Biochemist: Which surface of the target does this nanobody cover?

Structural biologist: It covers a helix bearing both acidic and hydrophobic side chains, along with neighboring strands and loops. The target is a bacterial dinitrogenase iron-molybdenum cofactor biosynthesis domain-containing protein. The structures and binding effects are all computed, so experiments might show something different.

Biochemist: The target sequence is: MYILLPMSSDDVSTSSLSKIDDAKIWTQVLVENGQLLEANHSSDRDGFSSLSECAVVIDDNEYVWPFMEQNMMVLVAHTQRNLEEIIEAYLFKELHELAY

The starting nanobody is: EVQLVESGGGVVQPGGSLRLSCAASGFIFSEHGMYWYRQAAGIERELIASIRSDGITKYVDSVKGRFTISRDNSENTMYLQMNSLRAEDTGLYYCAALIGFTSGGVLARFYWGQGTLVTVSS

In silico complex, binder last:
Amino acid sequence: MYILLPMSSDDVSTSSLSKIDDAKIWTQVLVENGQLLEANHSSDRDGFSSLSECAVVIDDNEYVWPFMEQNMMVLVAHTQRNLEEIIEAYLFKELHELAY
Amino acid sequence: EVQLVESGGGVVQPGGSLRLSCAASGFIFSEHGMYWYRQAAGIERELIASIRSDGITKYVDSVKGRFTISRDNSENTMYLQMNSLRAEDTGLYYCAALIGFTSGGVLARFYWGQGTLVTVSS
């Protein structure tokens, strides 16, 4: 599954999940069979060669319409902020699916 | 180079115990989350437990209460204490670490050990 994240920085050691409108970079990760296989960055959320299937947003009130138009699942990370925390929560099915 | 080396696998009877170890090198162990996966024959590799750098642990339901993940940052070693073993626990056990960044971009990936075999049979 290709997962799209709005992030505060391209330096993962300091980067955190941001509001969509505050994103400095977009990170796309490939997770399959419980494994992280790829991580890529782009300043453009549509700048990836593979289509994203899921987006992770920082709160329930984010403007998610662009993701809905692409038939993406939307997950909410209420407490997780860095990439490791978000991927761990995804793998353990702890992220909240946003109904829309 | 990143290396993860598992040990402690073996053959045990149902209800028995094993303690697995994962010796890590080539990265700052204390700063990274560590993971245990297992692979039974004919099945995809599955996540079973994780431990964060701050010591927070998580388990899948099938191992909760039976398995305990731990780490010793002074020895760069992660452990899996497996109690009340069942035939369904048979498989190849892998340690993993989520590591990696490059300047100007992020390339985070799992690094894997070679695995240690656990066989639970009567």

Numbering runs sequentially along each chain, with no antibody scheme. Each step changes the template, meaning the best design so far. What happens with S50T/G105A?

Structural biologist: In the binder's CDR2, S50 hydrogen-bonds to target E88 and rests against F92, while G105 in CDR3 grazes target H41. Predicted binding is weaker. The variant has no reliable placement, so its contacts cannot tell us which change is responsible.

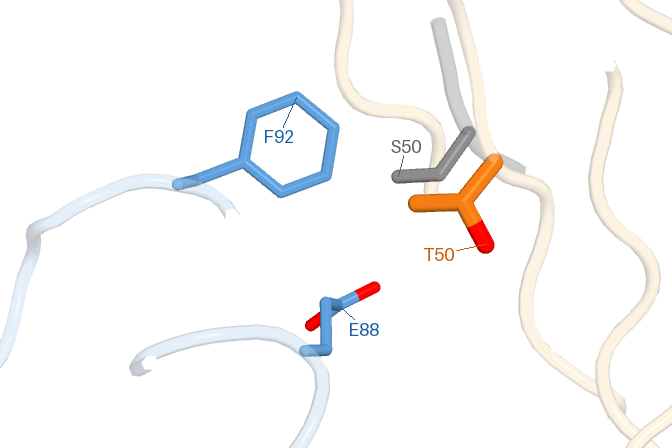
S50T is shown near target E88 and F92, with the old side chain gray, the new one orange and target residues blue. Each close-up shows one of several predicted models, with close polar atoms joined by dashes; only those that persist from model to model count as bonds in the text.

Biochemist: What about Y35N/R52Y?

Structural biologist: Y35 in CDR1 lightly touches target E84 and E88, and R52 in CDR2 lies against E88. The calculation strongly disfavors the pair. No dependable pose emerges, though removing a positive charge beside the acidic helix may contribute.

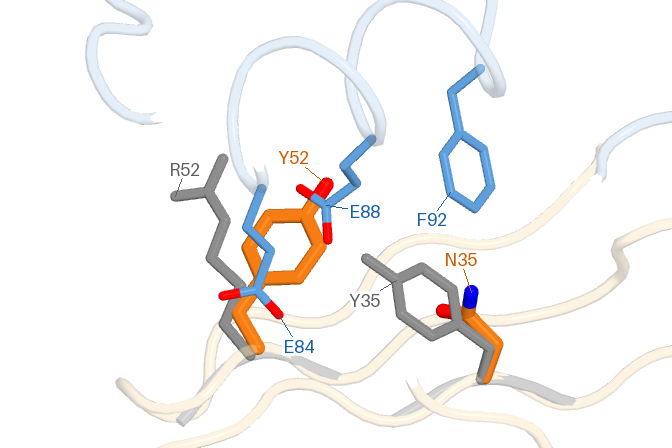
Y35N/R52Y is laid onto the earlier design's pose, with target E84, E88 and F92.

Biochemist: And G33S/L107G?

Structural biologist: The backbone of G33 in CDR1 hydrogen-bonds to target E84, and L107 in CDR3 just brushes target A39. Predicted binding is about the same, so the template stays. S33 also bonds to E84, while G107 has no lasting contact. Binder F101 gains target E84 and I87, perhaps offsetting the lost backbone bond from binder V106 to target H41.

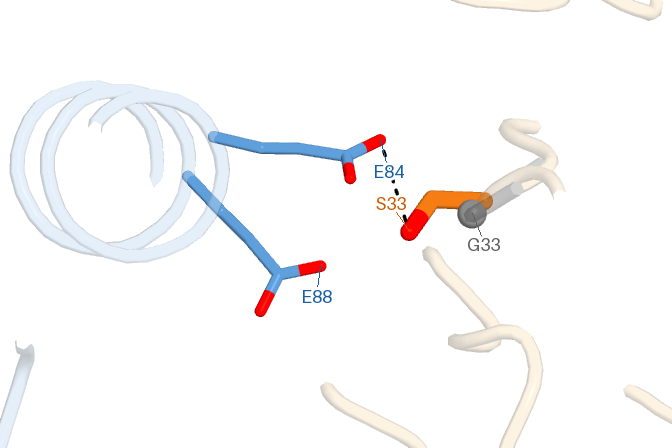
G33S is shown with target E84 and E88.

Biochemist: How does S50M/A108W fare?

Structural biologist: S50 contacts target E88 and F92, while A108 in CDR3 skims target L36, E38, A39 and L83. The calculation has no real preference, and neither change is kept. M50 touches the same partners without the hydrogen bond, W108 meets target V12, L83 and E84, and binder E44 bonds to target N33. These gains may balance the missing bond.

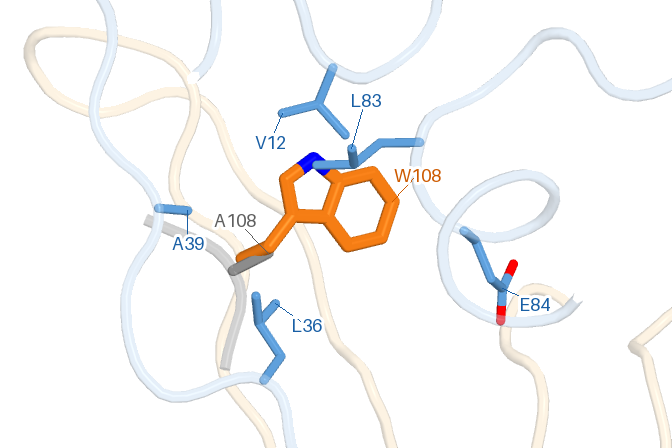
A108W is shown with target V12, L36, A39, L83 and E84.

Biochemist: What does K58E/G104Y do?

Structural biologist: K58 in CDR2 forms salt bridges with target E88 and E94 and leans on F92. G104 in CDR3 scarcely reaches target D10. This step is predicted to destabilize the complex greatly. The pose is uncertain, but repulsion between the new glutamate and the target's two is a plausible cause.

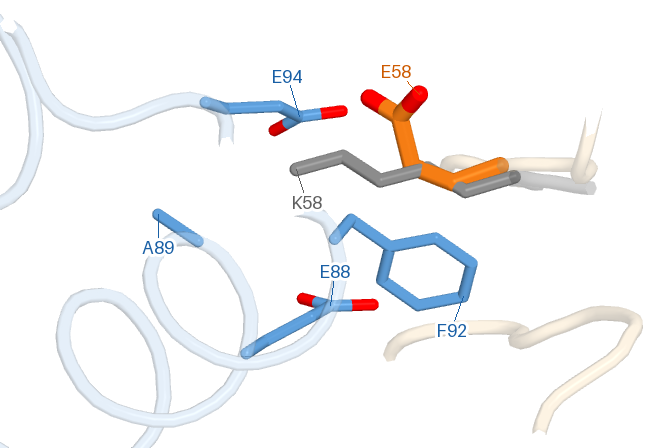
K58E is shown with target E88, A89, F92 and E94.

Biochemist: What comes of F101L/L107A?

Structural biologist: In CDR3, F101 sits against target V12, and L107 has its faint contact with target A39. Predicted binding is stronger, and this becomes the template. L101 reaches target V12, L83 and E84, while A107 has no steady partner. Binder V106 loses its bond to target H41, and binder Y37 its packing against target G34. The smaller side chains may let the loop settle better, though their effects cannot be separated.

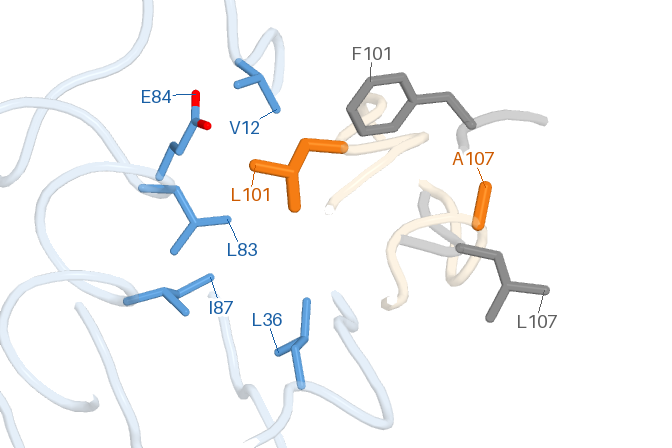
F101L/L107A is shown with target V12, L36, L83, E84 and I87, the old binder laid onto the new pose.

Biochemist: And G100L/S103G?

Structural biologist: Both lie in CDR3. G100 has no consistent contact, whereas S103 touches target D10 and shares a backbone hydrogen bond with it. The calculation favors the pair, and both carry forward. L100 now meets target V12, while G103 lets go of D10. Binder Y35, Y37 and E44 gain packing, as L98, L101 and F110 lose some. Leucine probably covers hydrophobic surface, and glycine may ease the loop's turn.

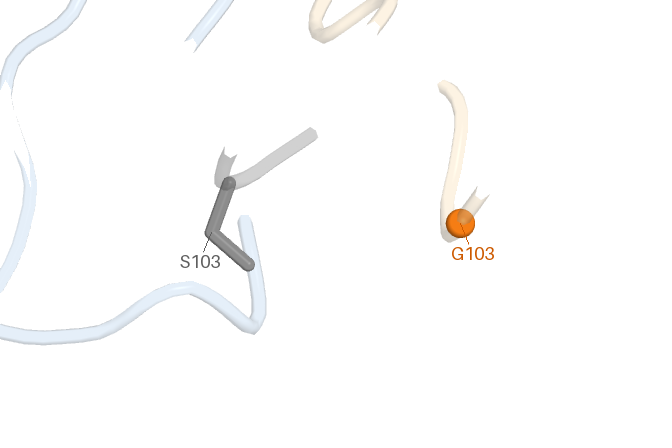
S103G is shown with the old binder laid onto the new pose and no target residue near enough to draw.

Biochemist: What about L101F/F110M?

Structural biologist: In this template L101 only grazes target V12, and F110, also in CDR3, rests on target L36. The changes are predicted to stabilize the complex, giving a new template. M110 keeps the L36 contact, and the restored F101 brushes target D10, V12 and H41. Binder T102 gains packing with target D11 and a bond to the V12 backbone, while binder L100 takes over from L98 against target E84. The benefit may therefore come from how the whole loop sits.

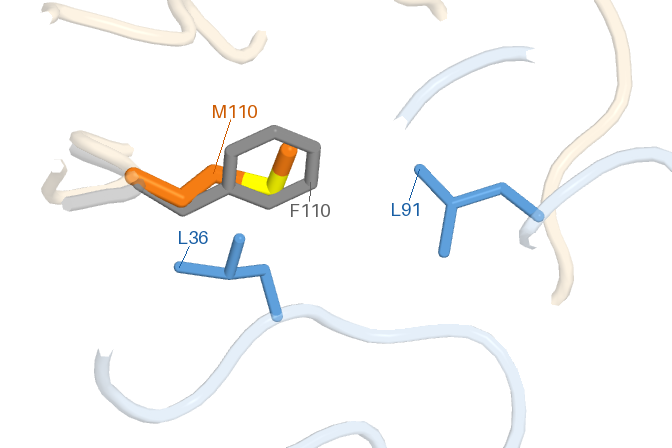
F110M is shown with target L36 and L91.

Biochemist: How does S50W/T102M turn out?

Structural biologist: S50 bonds to target E88 beside F92, and T102 holds target D11 and V12. Predicted binding is much weaker. W50 touches E88 and F92, and M102 touches V12, but both hydrogen bonds vanish. Binder R52 also loses target E84, E85 and E88. Losing two hydroxyls probably costs something, and tryptophan may crowd the arginine away.

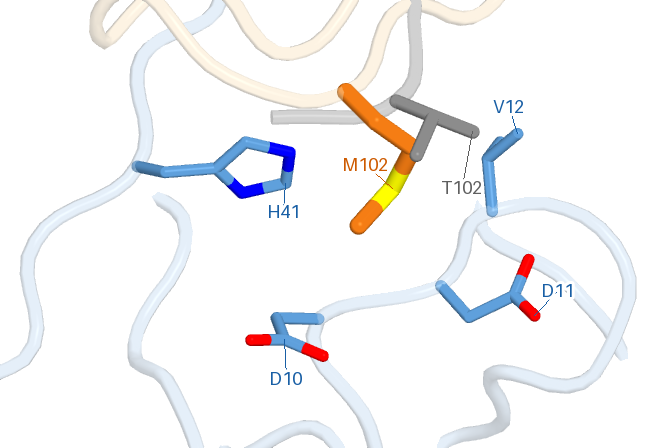
T102M is shown with target D10, D11, V12 and H41.

Biochemist: And F101D/A107L?

Structural biologist: F101 lightly touches target D10, V12 and H41. A107 now lies against target A39, N40 and H41, bonding backbone to backbone with A39. The pair is heavily disfavored by the calculation. D101 contacts V12, and L107 adds target T27 but loses the A39 bond. Leucine may lift the loop off the strand, while aspartate may be unwelcome near acidic D10.

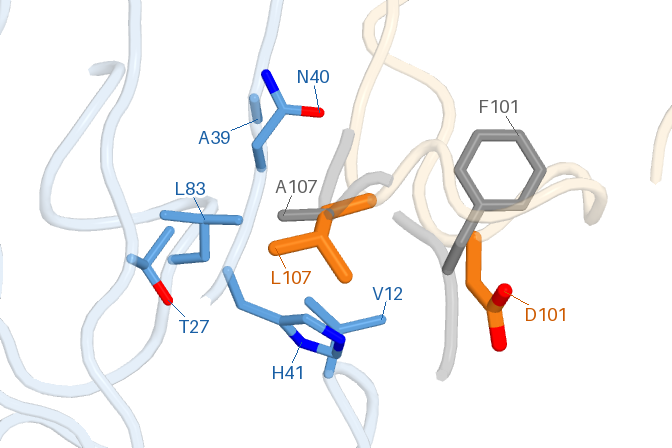
F101D/A107L is shown with target V12, T27, A39, N40, H41 and L83.

Biochemist: What happens with L100Y/A107M?

Structural biologist: L100 nestles against target V12, L83 and E84, and A107 against the target strand from A39 to H41. The predicted result is far weaker binding. Both replacements keep those contacts and M107 adds target T27, so local contacts do not explain it. Binder Y35 and R45 lose target L91 and Q35, respectively, hinting that extra bulk shifts the nanobody.

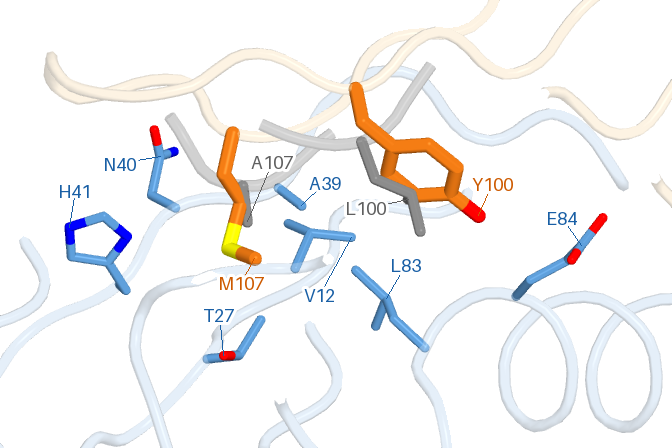
L100Y/A107M is shown with target V12, T27, A39, N40, H41, L83 and E84.

Biochemist: What about R52L/A107G?

Structural biologist: R52 runs along target E84, E85 and E88, forming a salt bridge with E88, while A107 sits on the target strand. The calculation disfavors this step. L52 touches the same glutamates without the bridge, and G107 keeps only the backbone bond to target A39. The missing charge, the missing methyl group or both could account for it.

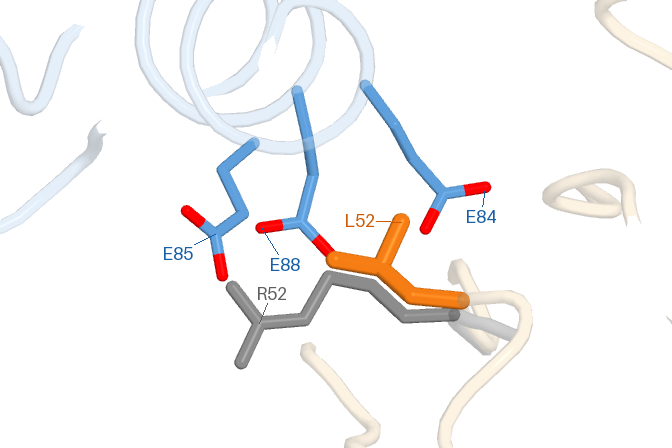
R52L is shown with target E84, E85 and E88.

Biochemist: And K58H/G103R?

Structural biologist: K58 pairs with target E88 and E94 beside F92, and in this template G103 has a backbone bond to target D10. Predicted binding weakens. H58 replaces the salt bridges with hydrogen bonds, R103 has no stable contact, and binder T102 loses its bond to target V12. Mostly neutral histidine probably suits these acids less well, and arginine may disturb the turn.

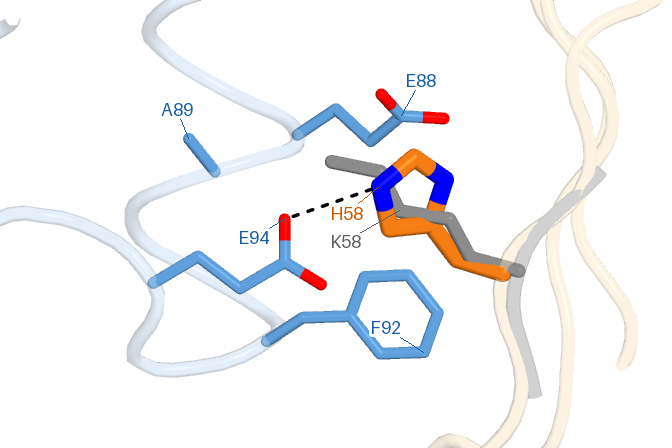
K58H is shown with target E88, A89, F92 and E94.

Biochemist: How does G103K/A108V fare?

Structural biologist: G103 bonds to target D10, and A108 skims target L36, E38, A39 and I87. These changes are predicted to destabilize the complex considerably. V108 presses against L36 and I87, but K103 loses D10, and binder L100 loses target L83 and E84. Since tryptophan at 108 is tolerated in an earlier template and pairing, altered loop shape seems likelier than size alone.

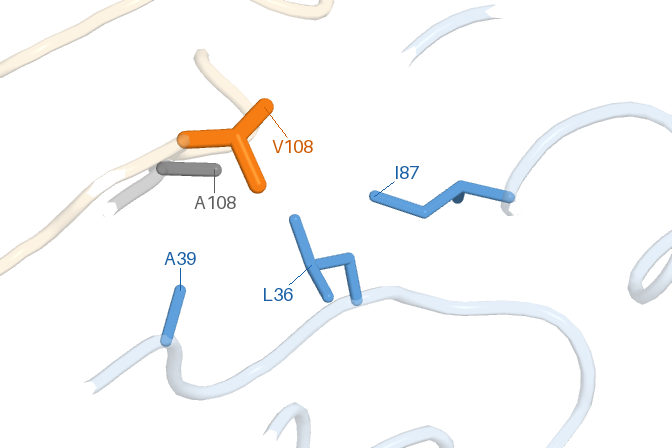
A108V is shown with target L36, A39 and I87.

Biochemist: What does F101S/R109I do?

Structural biologist: Both CDR3 residues make only glancing contacts, F101 with target D10, V12 and H41, and R109 with target L36. Binding is predicted to be weaker. S101 grazes V12, and I109 has no regular partner. Binder T102 and G103 lose their hydrogen bonds to the target loop, suggesting that one or both old residues support CDR3's shape.

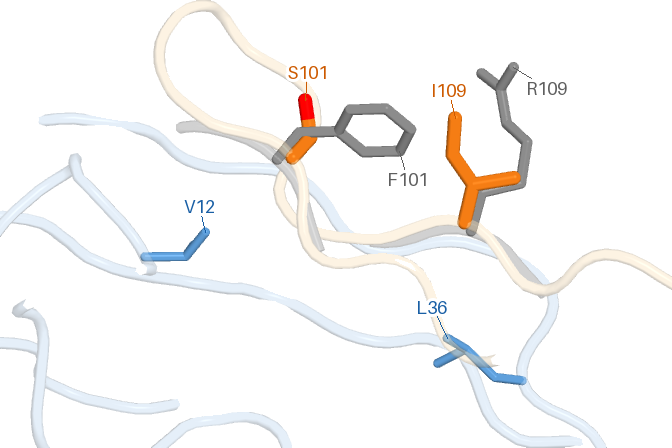
F101S/R109I is shown with target V12 and L36.

Biochemist: And L100W/A107L?

Structural biologist: L100 contacts target V12, L83 and E84, and A107 contacts target A39, N40 and H41. The calculation strongly disfavors the combination. W100 trades E84 for target I87, and L107 trades H41 for V12 while keeping the A39 bond. Binder Y35, R45 and T102 each lose an interaction. Crowding is a reasonable inference, even with that backbone bond intact.

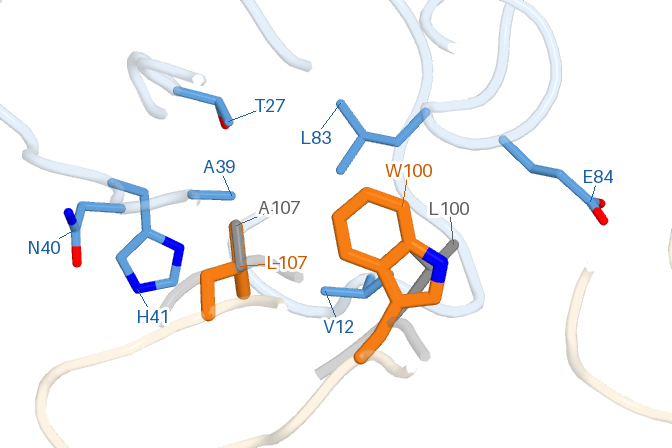
L100W/A107L is shown with target V12, T27, A39, N40, H41, L83 and E84.

Biochemist: What about R52G/S53D?

Structural biologist: R52 spans target E84, E85 and E88, and its CDR2 neighbor S53 bonds to E84 through both backbone and side chain. The pair is predicted to destabilize the complex. Neither replacement holds a steady contact. Removing a positive charge and adding a negative one probably makes a poor match for this acidic helix.

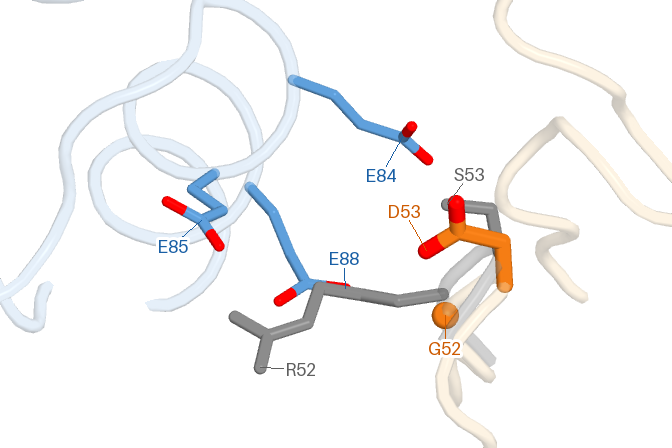
R52G/S53D is shown with target E84, E85 and E88.

Biochemist: Which design comes out best overall?

Structural biologist: The template from the L101F/F110M step does, with a confidently modelled interface and much stronger predicted binding than the start. It carries G100L/S103G/L107A/F110M, position 101 having returned to phenylalanine.

Its sequence is: EVQLVESGGGVVQPGGSLRLSCAASGFIFSEHGMYWYRQAAGIERELIASIRSDGITKYVDSVKGRFTISRDNSENTMYLQMNSLRAEDTGLYYCAALILFTGGGVAARMYWGQGTLVTVSS

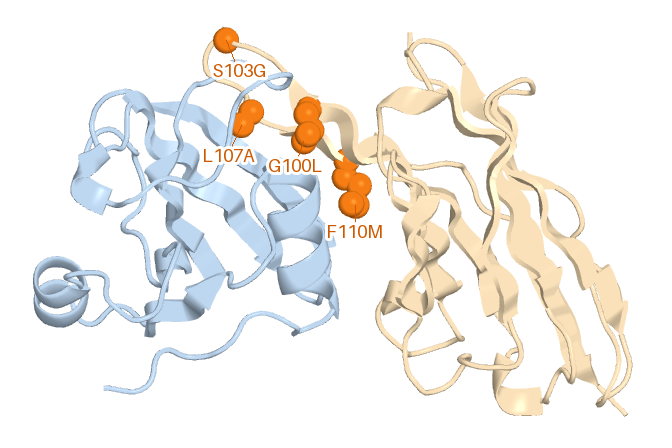
The whole final complex is shown with the target pale blue, the binder pale orange and side chains that differ from the start as orange spheres.

Biochemist: So what does this target want from a binder?

Structural biologist: Every step pairs two changes, so preferences at single positions are inferences. Facing the target's glutamates 84, 85, 88 and 94, the predictions favor positive side chains at binder positions 52 and 58, with small hydrogen-bonding ones at 50 and 53. Framework L47 and V60 cover target F92, though neither is varied.

In CDR3, they favor leucine at 100 against target V12 and L83, threonine at 102 and glycine at 103 for bonding to the target loop's backbone, and alanine at 107 against the strand. Methionine at 110 appears to suit target L36, and position 101 is hydrophobic in every favored design.

The calculations argue against acidic residues or lost positive charges in CDR2, tryptophan at 50, large aromatics at 100, small polar residues at 101 and long side chains at 102, 103 or 107. They favor a CDR3 compact enough for its backbone to lie close against the target.